The target was a bacterial DUF1330 domain-containing protein.

Target sequence: MEKEILSFETIVGLQVKDEVLYTEYRKAMKPILEQYEGGFRYDFKIQEMLKSETKEPINRVFLIYFKNKESKLNFFADPEYKKVREKYFVPSVESTTQIAEYERFVD

Starting nanobody, numbered sequentially along its chain: QLQLVESGGGLVQAGGSLRLSCTASGSAYEMGWFRQGPGKEREFVAVIDTNSGSTYYVDSVKGRFTISRDNAKNTLYLQMNSLKSEDTAVYYCAAIDKPGLGGWDYWGKGTRVTVSS

In silico complex, binder last:
Amino acid sequence: MEKEILSFETIVGLQVKDEVLYTEYRKAMKPILEQYEGGFRYDFKIQEMLKSETKEPINRVFLIYFKNKESKLNFFADPEYKKVREKYFVPSVESTTQIAEYERFVD
Amino acid sequence: QLQLVESGGGLVQAGGSLRLSCTASGSAYEMGWFRQGPGKEREFVAVIDTNSGSTYYVDSVKGRFTISRDNAKNTLYLQMNSLKSEDTAVYYCAAIDKPGLGGWDYWGKGTRVTVSS
């Protein structure tokens, strides 16, 4: 008996080095993300990192979701997203950490 | 700069098989295949996590296509069986070199697959 997938979710930690430019990234990427039925469930600025499994610093943590893994893969391969990522994300973020990734099921 | 070179495309009759290869110039966090059919947008086909070996496929190719990787050769494969005319496309190898909110930043030039009916 197969469970129905509600969403495909990723918890990401970032070290943001330019908050103004990163804010522009979020504005530009949001309409594209919505075309792929994606969004954010949580988005935190981190005051202090008390414990970390890795050496990379983290000052931003968020949970991004998509309808399924296929939607995520197509979003990150979208040519318009690639332009937004190169213009805003890459110069504003020093490092990225994938904390967790999972399918969330109905029921 | 990670470089990706595809090979193995060609003309094949429906029901036939092809094996695509992609050689990478270095390590990648995640690798996969995308395709672009005539008059269509580029779409996801299959991916493999280079650490866990976990695979994921678009529904239309499940049971017919198999993605695999040879870590020692930095080579990605796509075994395509029971080919259909709708599989006609340019197939692209793509890679993410860092974990997290991954952008598919590295792409090959593609290899053409034509499935005749």
């Amino acid at each position: 008996m197969e469970k129905e997938i509600l969403s495909f979710e990723t918890i990401v930690g970032l070290q943001v080095k330019d908050e103004v430019l990163y804010t522009e990234y979020r504005k530009a990427m949001k309409p594209i993300l919505e075309q792929y039925e994606g969004g954010f469930r949580y988005d935190f600025k981190i005051q202090e990192m008390l414990k970390s499994e890795t050496k990379e610093p983290i000052n931003r943590v968020f949970l991004i979701y998509f309808k399924n893994k296929e939607s995520k893969l197509n979003f990150f391969a979208d040519p318009e997203y690639k332009k937004v990522r190169e213009k805003y994300f890459v110069p504003s973020v020093e490092s990225t950490t994938q904390i967790a990734e999972y399918e969330r099921f109905v029921d | 700069q990670l470089q990706l070179v595809e090979s193995g495309g060609g003309l094949v009759q429906a029901g036939g098989s092809l094996r695509l290869s992609c050689t990478a110039s270095g390590s990648a966090y995640e690798m996969g295949w995308f395709r672009q059919g005539p008059g269509k947008e580029r779409e996801f086909v299959a991916v493999i996590d280079t650490n866990s070996g976990s695979t994921y496929y678009v529904d239309s190719v499940k049971g017919r296509f198999t993605i695999s990787r040879d870590n020692a050769k930095n080579t990605l494969y796509l075994q395509m069986n029971s080919l259909k005319s709708e599989d006609t496309a340019v197939y692209y190898c793509a890679a993410i070199d860092k974990p997290g909110l991954g952008g598919w930043d590295y792409w090959g030039k593609g290899t053409r697959v034509t499935v005749s009916s």

All structures and binding effects here were model predictions, so experiments might show otherwise.

## Variant 1: Y56F, G103A

Binder Tyr56, beside the CDR2 loop, lay against the target's helical Lys69 and Leu73 and hydrogen-bonded to its Glu70 backbone. Gly103, in CDR3, grazed target Phe76 and Arg85. The Y56F/G103A variant was predicted to perform better than the starting design, and both mutations were kept.

Phe56 retained the packing without the hydrogen bond, while Ala103 settled against target Arg85. The added methyl may have filled a small gap, but neither mutation was tested alone.

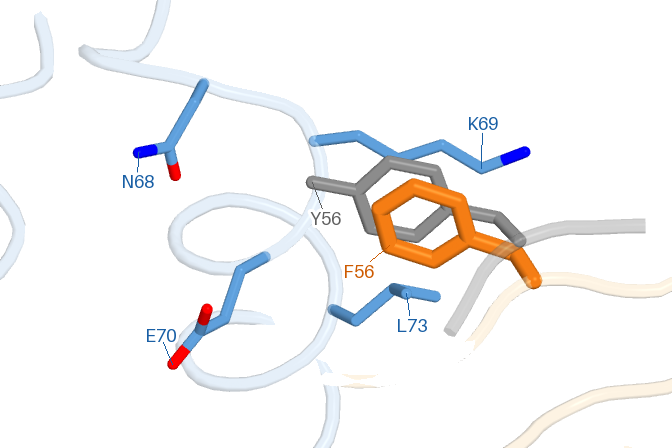
Y56F near target Lys69, Glu70 and Leu73, with the old side chain gray, the new one orange and target residues blue. Dashes in these pictures mark polar contacts in a single prediction; the description keeps to bonds found in a majority of the models.

## Variant 2: F56Y, W104L

Binder Phe56 touched target Lys69 and Leu73. Trp104, in CDR3, covered target Leu73, Phe76 and Ala77 and shared a backbone hydrogen bond with Phe76. The pair was predicted to be detrimental to binding relative to the best design so far.

Tyr56 bonded to target Glu103 and the Leu104 backbone to target Lys82, but both left Leu73, and Leu104 also left Phe76. The polar gains apparently could not replace that hydrophobic coverage.

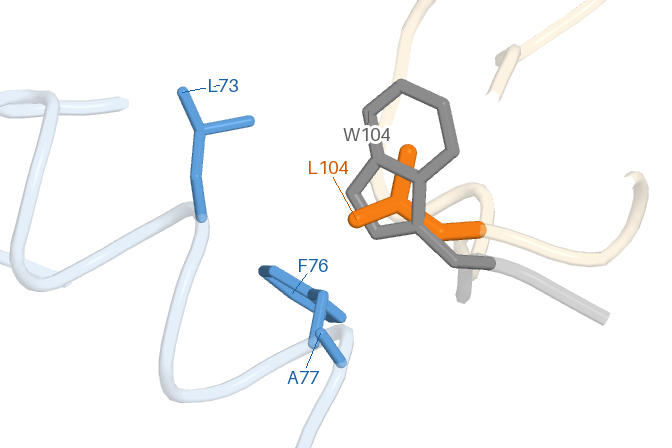
W104L beside target Leu73, Phe76 and Ala77.

## Variant 3: F56T, L101H

These mutations replaced the binder's ring on target Lys69 and Leu73, and its CDR3 leucine on target Val12, Phe76 and Thr96. Together they sharply lowered predicted affinity.

Thr56 held only target Lys69, adding a hydrogen bond, and His101 merely brushed target Thr96. Polar side chains probably suited these largely nonpolar patches poorly.

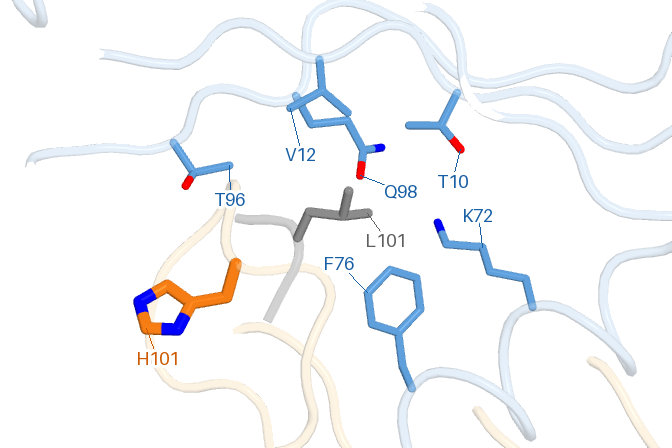
L101H near target Val12, Phe76 and Thr96.

## Variant 4: F56P, G102D

Binder Phe56 rested on target Lys69 and Leu73, while Gly102 in CDR3 hardly reached target Phe76. Relative to the best design so far, the pair greatly weakened the modelled association.

No reliable pose emerged, so contacts could not explain the loss. Proline may have distorted the binder's strand, although its effect was not isolated.

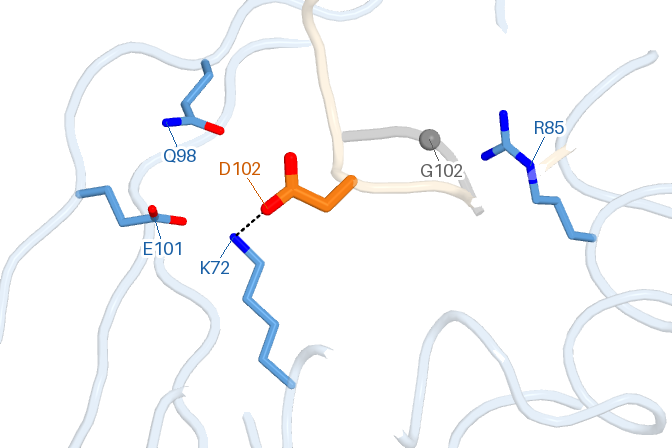
G102D with target Lys72, Arg85, Gln98 and Glu101.

## Variant 5: D105E

Asp105, in CDR3, formed a salt bridge with target Arg85 and a backbone hydrogen bond with Lys82, close to the target's like-charged Glu86. With D105E in the sequence, computed affinity was about unchanged, and aspartate stayed.

Glu105 preserved the salt bridge, suggesting that either acid could reach the flexible arginine.

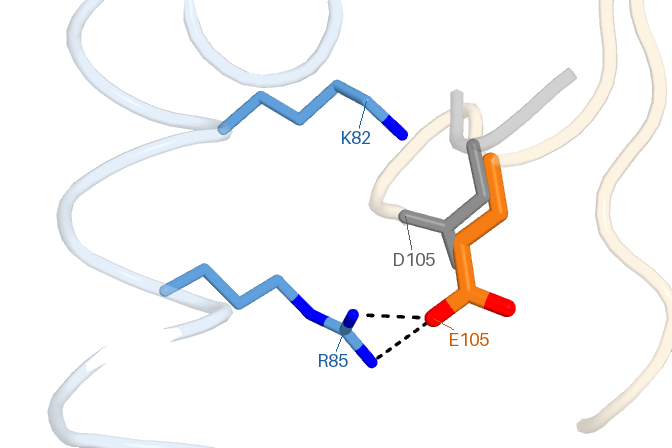
D105E beside target Lys82 and Arg85.

## Variant 6: L101T, G102Y

Binder Leu101 sat against target Val12, Phe76 and Thr96, with neighbouring Gly102 skimming Phe76. Introducing both mutations lowered predicted affinity.

Thr101 made no lasting contact. Tyr102 lay against target Lys72, Phe76 and Gln98, hydrogen-bonding to the last. Either the lost leucine packing or the replacement of a flexible glycine could have been responsible.

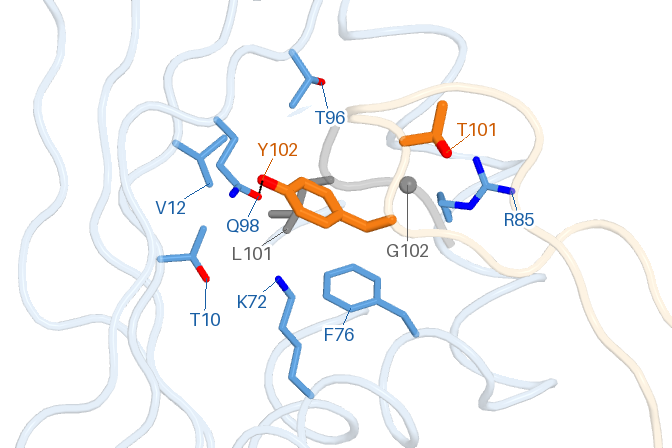
G102Y and L101T among target Val12, Lys72, Phe76 and Gln98.

## Variant 7: F56L

Binder Phe56 spanned target Lys69 and Leu73. The F56L variant was predicted to perform worse than the best design so far.

Leu56 reached only Lys69, and binder Trp104 lost its backbone bond to target Phe76. Despite gains elsewhere, hydrophobicity alone seemed insufficient here without a ring's reach.

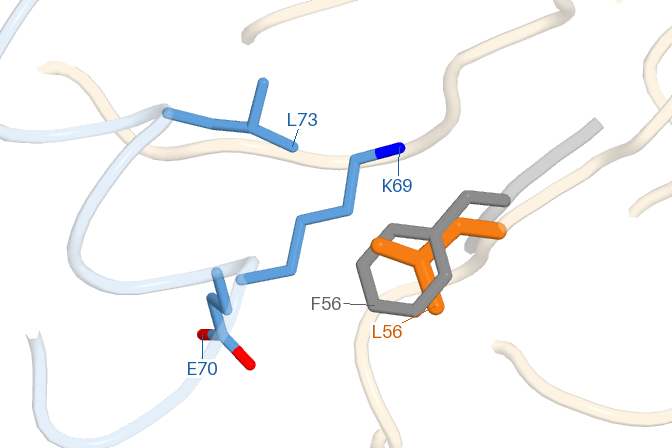
F56L beside target Lys69, Glu70 and Leu73.

## Variant 8: W104F

Binder Trp104 lay across target Leu73, Phe76 and Ala77. W104F was predicted to be roughly neutral for binding and was not adopted.

Phe104 no longer packed against target Phe76 but retained the backbone bond to it, along with the Leu73 and Ala77 contacts. A smaller aromatic evidently did most of the same work.

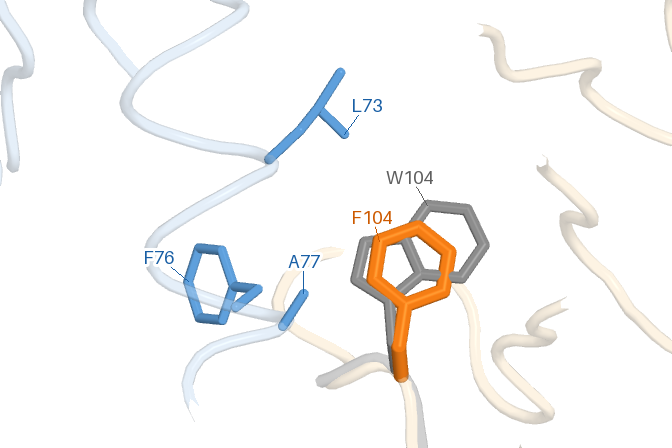
W104F against target Leu73, Phe76 and Ala77.

## Variant 9: G102F, D105Q

Binder Gly102 grazed target Phe76, and binder Asp105 engaged target Lys82 and Arg85. The two mutations left computed affinity about where it was, and neither was kept.

Phe102 spread over target Thr10, Val12, Lys72, Phe76, Thr96 and Gln98. However, binder Leu101 lost its hold on Val12 and Phe76, and Gln105 gave up the salt bridge. Gains and losses may have cancelled.

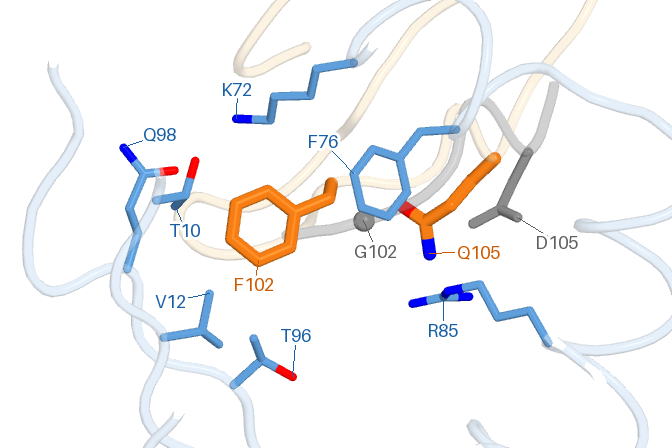
G102F and D105Q with target Val12, Phe76, Arg85 and Thr96.

## Variant 10: G102D, A103W

Binder Gly102 lay just within reach of target Phe76, and Ala103 leaned on target Arg85. The pair did not appreciably alter the modelled association and was set aside.

Asp102 formed a salt bridge with target Lys72, and Trp103 met target Phe76, Arg85 and Phe89. Binder Trp104 and Asp105 lost backbone hydrogen bonds, perhaps offsetting those additions.

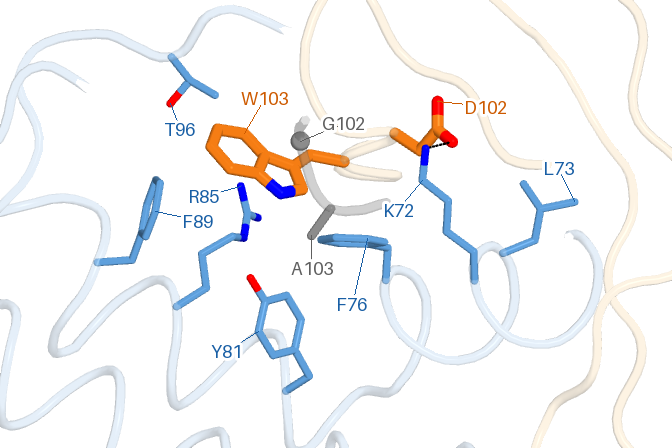
A103W and G102D among target Lys72, Phe76, Arg85 and Phe89.

## Variant 11: D105K

This mutation reversed the charge of binder Asp105, the partner of target Arg85. Once D105K was in place, expected affinity was lower.

Lys105 found no stable contact, and binder Trp104 lost its backbone bond. Repulsion from target Lys82 and Arg85 was a plausible cause.

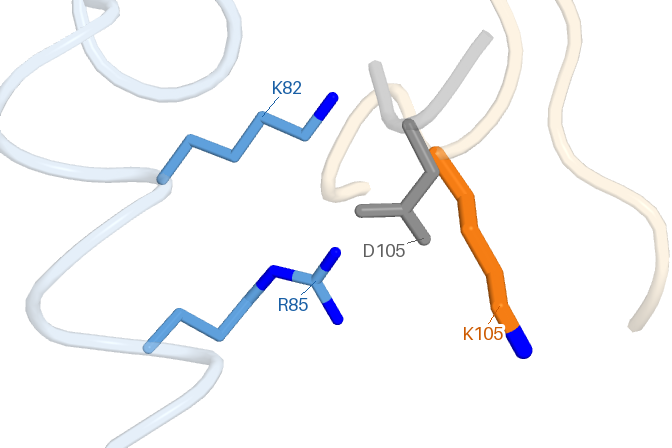
D105K near target Lys82 and Arg85.

## Variant 12: V47W

Binder Val47, at the base of CDR2, scarcely touched target Leu73. Introducing V47W raised predicted affinity, and the mutation was carried forward.

Trp47 packed against target Lys69 and Leu73. Binder Phe56 also gained contact with target Glu70, and binder Trp104 hydrogen-bonded to the target's Leu73 backbone. The indole probably filled space along the helix that valine had left open.

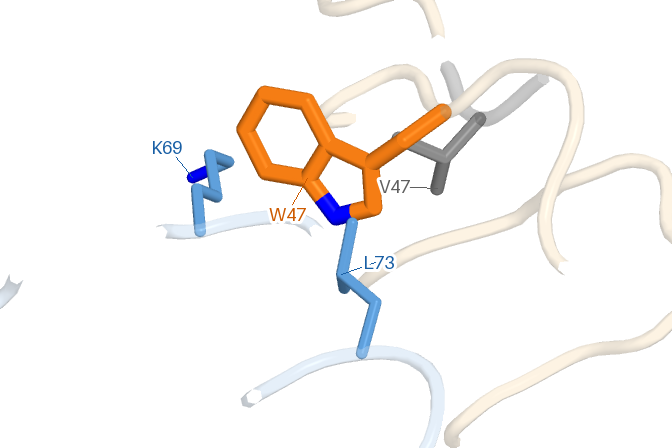
V47W beside target Lys69 and Leu73.

## Variant 13: F56Y, L101Y

Binder Phe56 now touched target Lys69, Glu70 and Leu73, while binder Leu101 touched target Val12, Phe62 and Phe76. The double variant was predicted to perform far better and became the best design so far.

Tyr56 added a hydrogen bond to the target's Glu70 backbone. Tyr101 kept leucine's contacts, reached target Ile64 and Phe89, and hydrogen-bonded to target Tyr25 and, through its backbone, Arg85. The binder's Gly100 backbone bonded to target Thr96. Tyrosine seemed well matched to a hydrophobic pocket offering a polar partner, though the two mutations' shares were not separated.

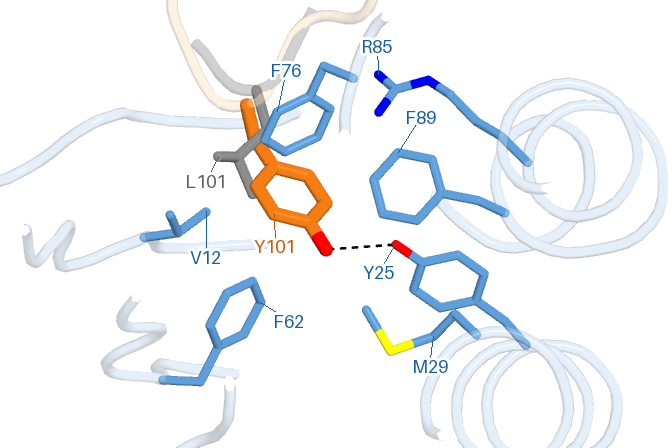
L101Y among target Val12, Tyr25, Phe62, Phe76 and Phe89.

## Variant 14: W47V, W104F

Binder Trp47 covered target Lys69 and Leu73, and binder Trp104 covered target Leu73, Phe76 and Ala77. Shrinking both was predicted to be detrimental to binding.

Val47 hardly reached Leu73, and Phe104 kept its packing but lost the hydrogen bond to that residue's backbone. The earlier single mutations pointed to W47V as the likelier cause.

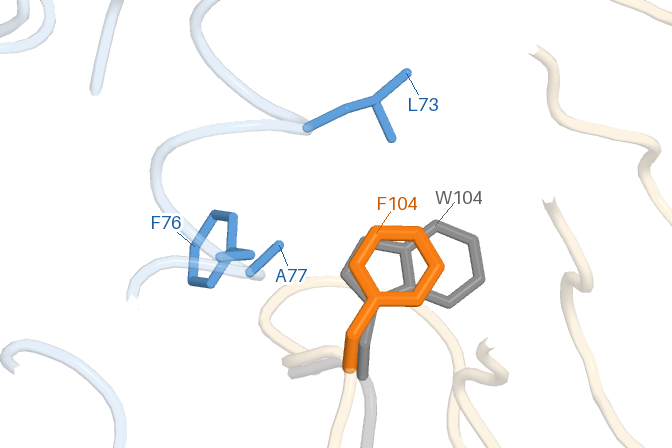
W104F near target Leu73, Phe76 and Ala77.

## Variant 15: G102Y

Binder Gly102 lightly touched target Phe76 and Arg85. G102Y cut predicted affinity steeply.

Tyr102 packed only against target Lys72, and binder Gly100 lost its bond to target Thr96. Bulk had been tolerated in variant 9, so the loop may have become less accommodating with Tyr101 in the pocket.

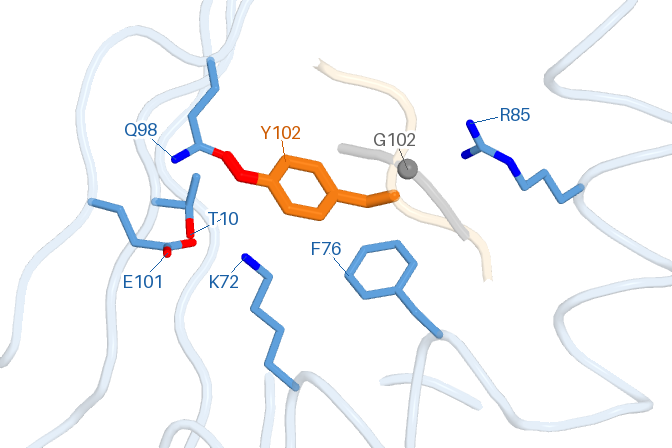
G102Y with target Lys72, Phe76 and Arg85.

## Variant 16: Y56K

Binder Tyr56 lay along target Lys69, Glu70 and Leu73, bonding to the Glu70 backbone. Relative to the best design so far, Y56K greatly weakened the computed association.

Lys56 retained only the Lys69 contact. A flexible, positive chain was probably a poor substitute for a ring on this helix face.

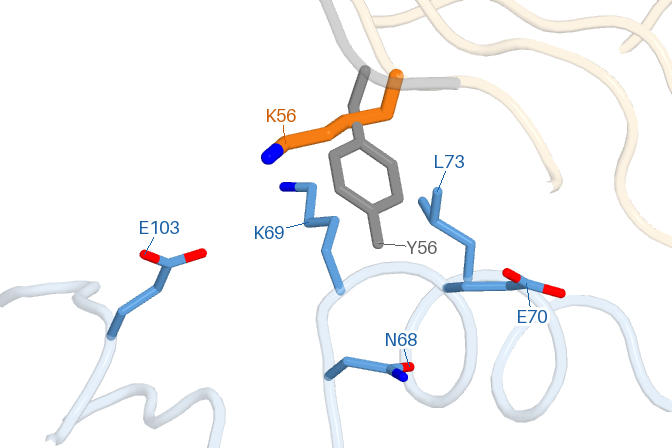
Y56K beside target Lys69, Glu70 and Leu73.

## Variant 17: G100Y, A103Q

The binder's Gly100 backbone bonded to target Thr96, and Ala103 nestled against target Phe76 and Arg85. With both mutations present, predicted affinity was far lower.

The pose shifted, with Tyr100 on target Lys72, Leu73 and Phe76, and Gln103 bonding to the target's Val93 backbone. Binder Tyr101 lost its hydrogen bonds, and Tyr56 left target Leu73. The larger residues apparently made contacts at the expense of better ones.

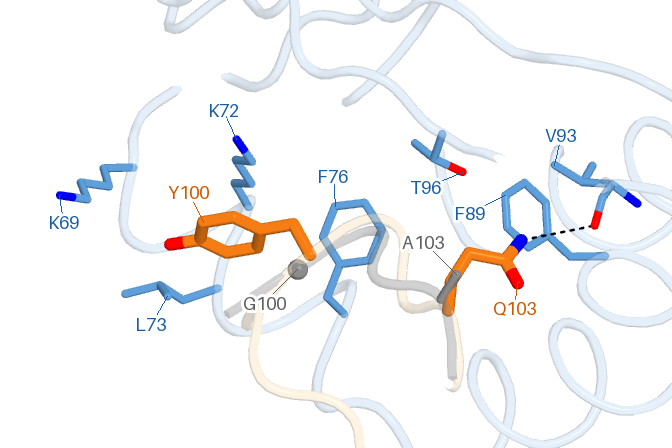
G100Y and A103Q near target Lys72, Phe76 and Val93, with the old binder laid onto the new pose.

## Variant 18: G102H, A103Y

Binder Ala103 packed against target Phe76 and Arg85, which binder Gly102 only brushed. Introducing G102H and A103Y lowered modelled affinity.

His102 made only glancing contacts, Tyr103 reached the same partners as alanine, and binder Gly100 lost its bond to target Thr96. The added bulk may have disturbed the loop for little return.

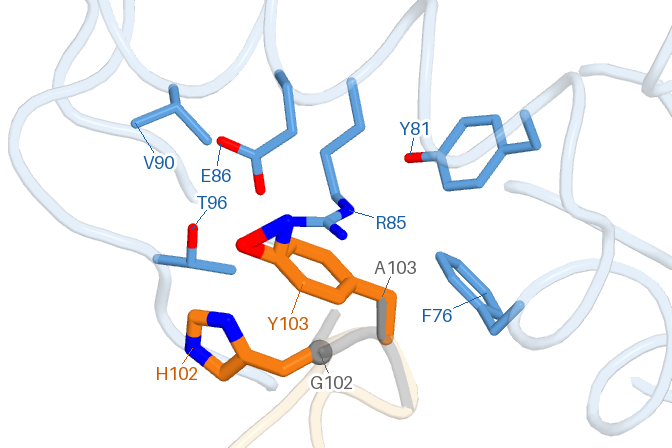
A103Y and G102H near target Phe76, Arg85 and Thr96.

## Variant 19: Y101F

Binder Tyr101 occupied the hydrophobic pocket and hydrogen-bonded to target Tyr25. The Y101F variant was predicted to perform on par with the best design so far, and tyrosine was retained.

Phe101 kept the packing and added target Thr96. The Tyr25 bond disappeared, as did the bond from binder Gly100 to Thr96, suggesting that ring packing mattered more than either.

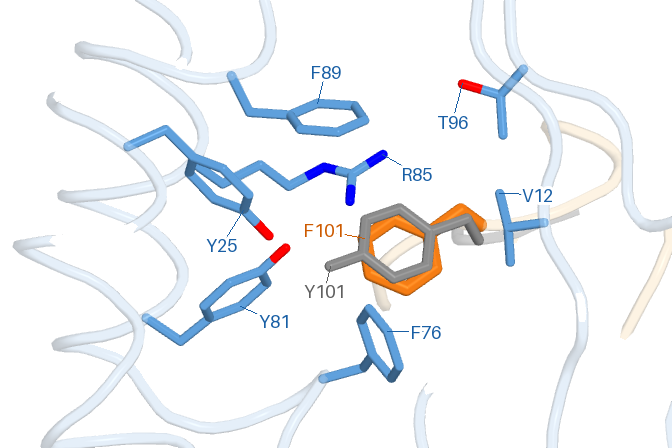
Y101F among target Val12, Tyr25, Phe76 and Phe89.

## Final design

Variant 13 was the best overall, predicted to bind far better than the start, with a confidently modelled interface. It carried V47W, L101Y and G103A, position 56 having returned to tyrosine.

Final sequence: QLQLVESGGGLVQAGGSLRLSCTASGSAYEMGWFRQGPGKEREFVAWIDTNSGSTYYVDSVKGRFTISRDNAKNTLYLQMNSLKSEDTAVYYCAAIDKPGYGAWDYWGKGTRVTVSS

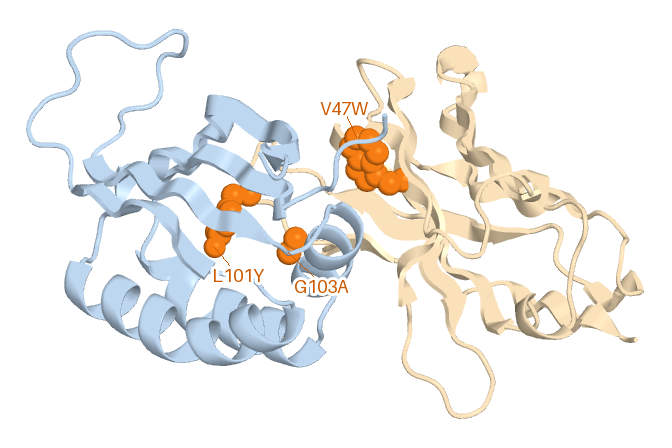
The final complex, with the target pale blue, the binder pale orange and side chains changed from the start as orange spheres.

## What the predictions favored

The predictions favored aromatic binder residues along the target helix bearing Lys69, Leu73 and Phe76: tryptophan at 47, tyrosine or phenylalanine at 56, and tryptophan at 104, where phenylalanine was tolerated when tested alone. At binder position 101, tyrosine or phenylalanine suited the pocket formed by target strand residues Val12, Phe62 and Ile64 and helical Phe76 and Phe89.

Around that anchor, they favored keeping the binder's small Gly100, Gly102 and Ala103, since larger replacements at best broke even, even when they added contacts. Either acid suited position 105, near target Lys82 and Arg85. The binder changes to avoid were nonaromatic residues at 56, threonine or histidine at 101 (each tested only in a pair), tyrosine on either side of 101, and a positive charge at 105.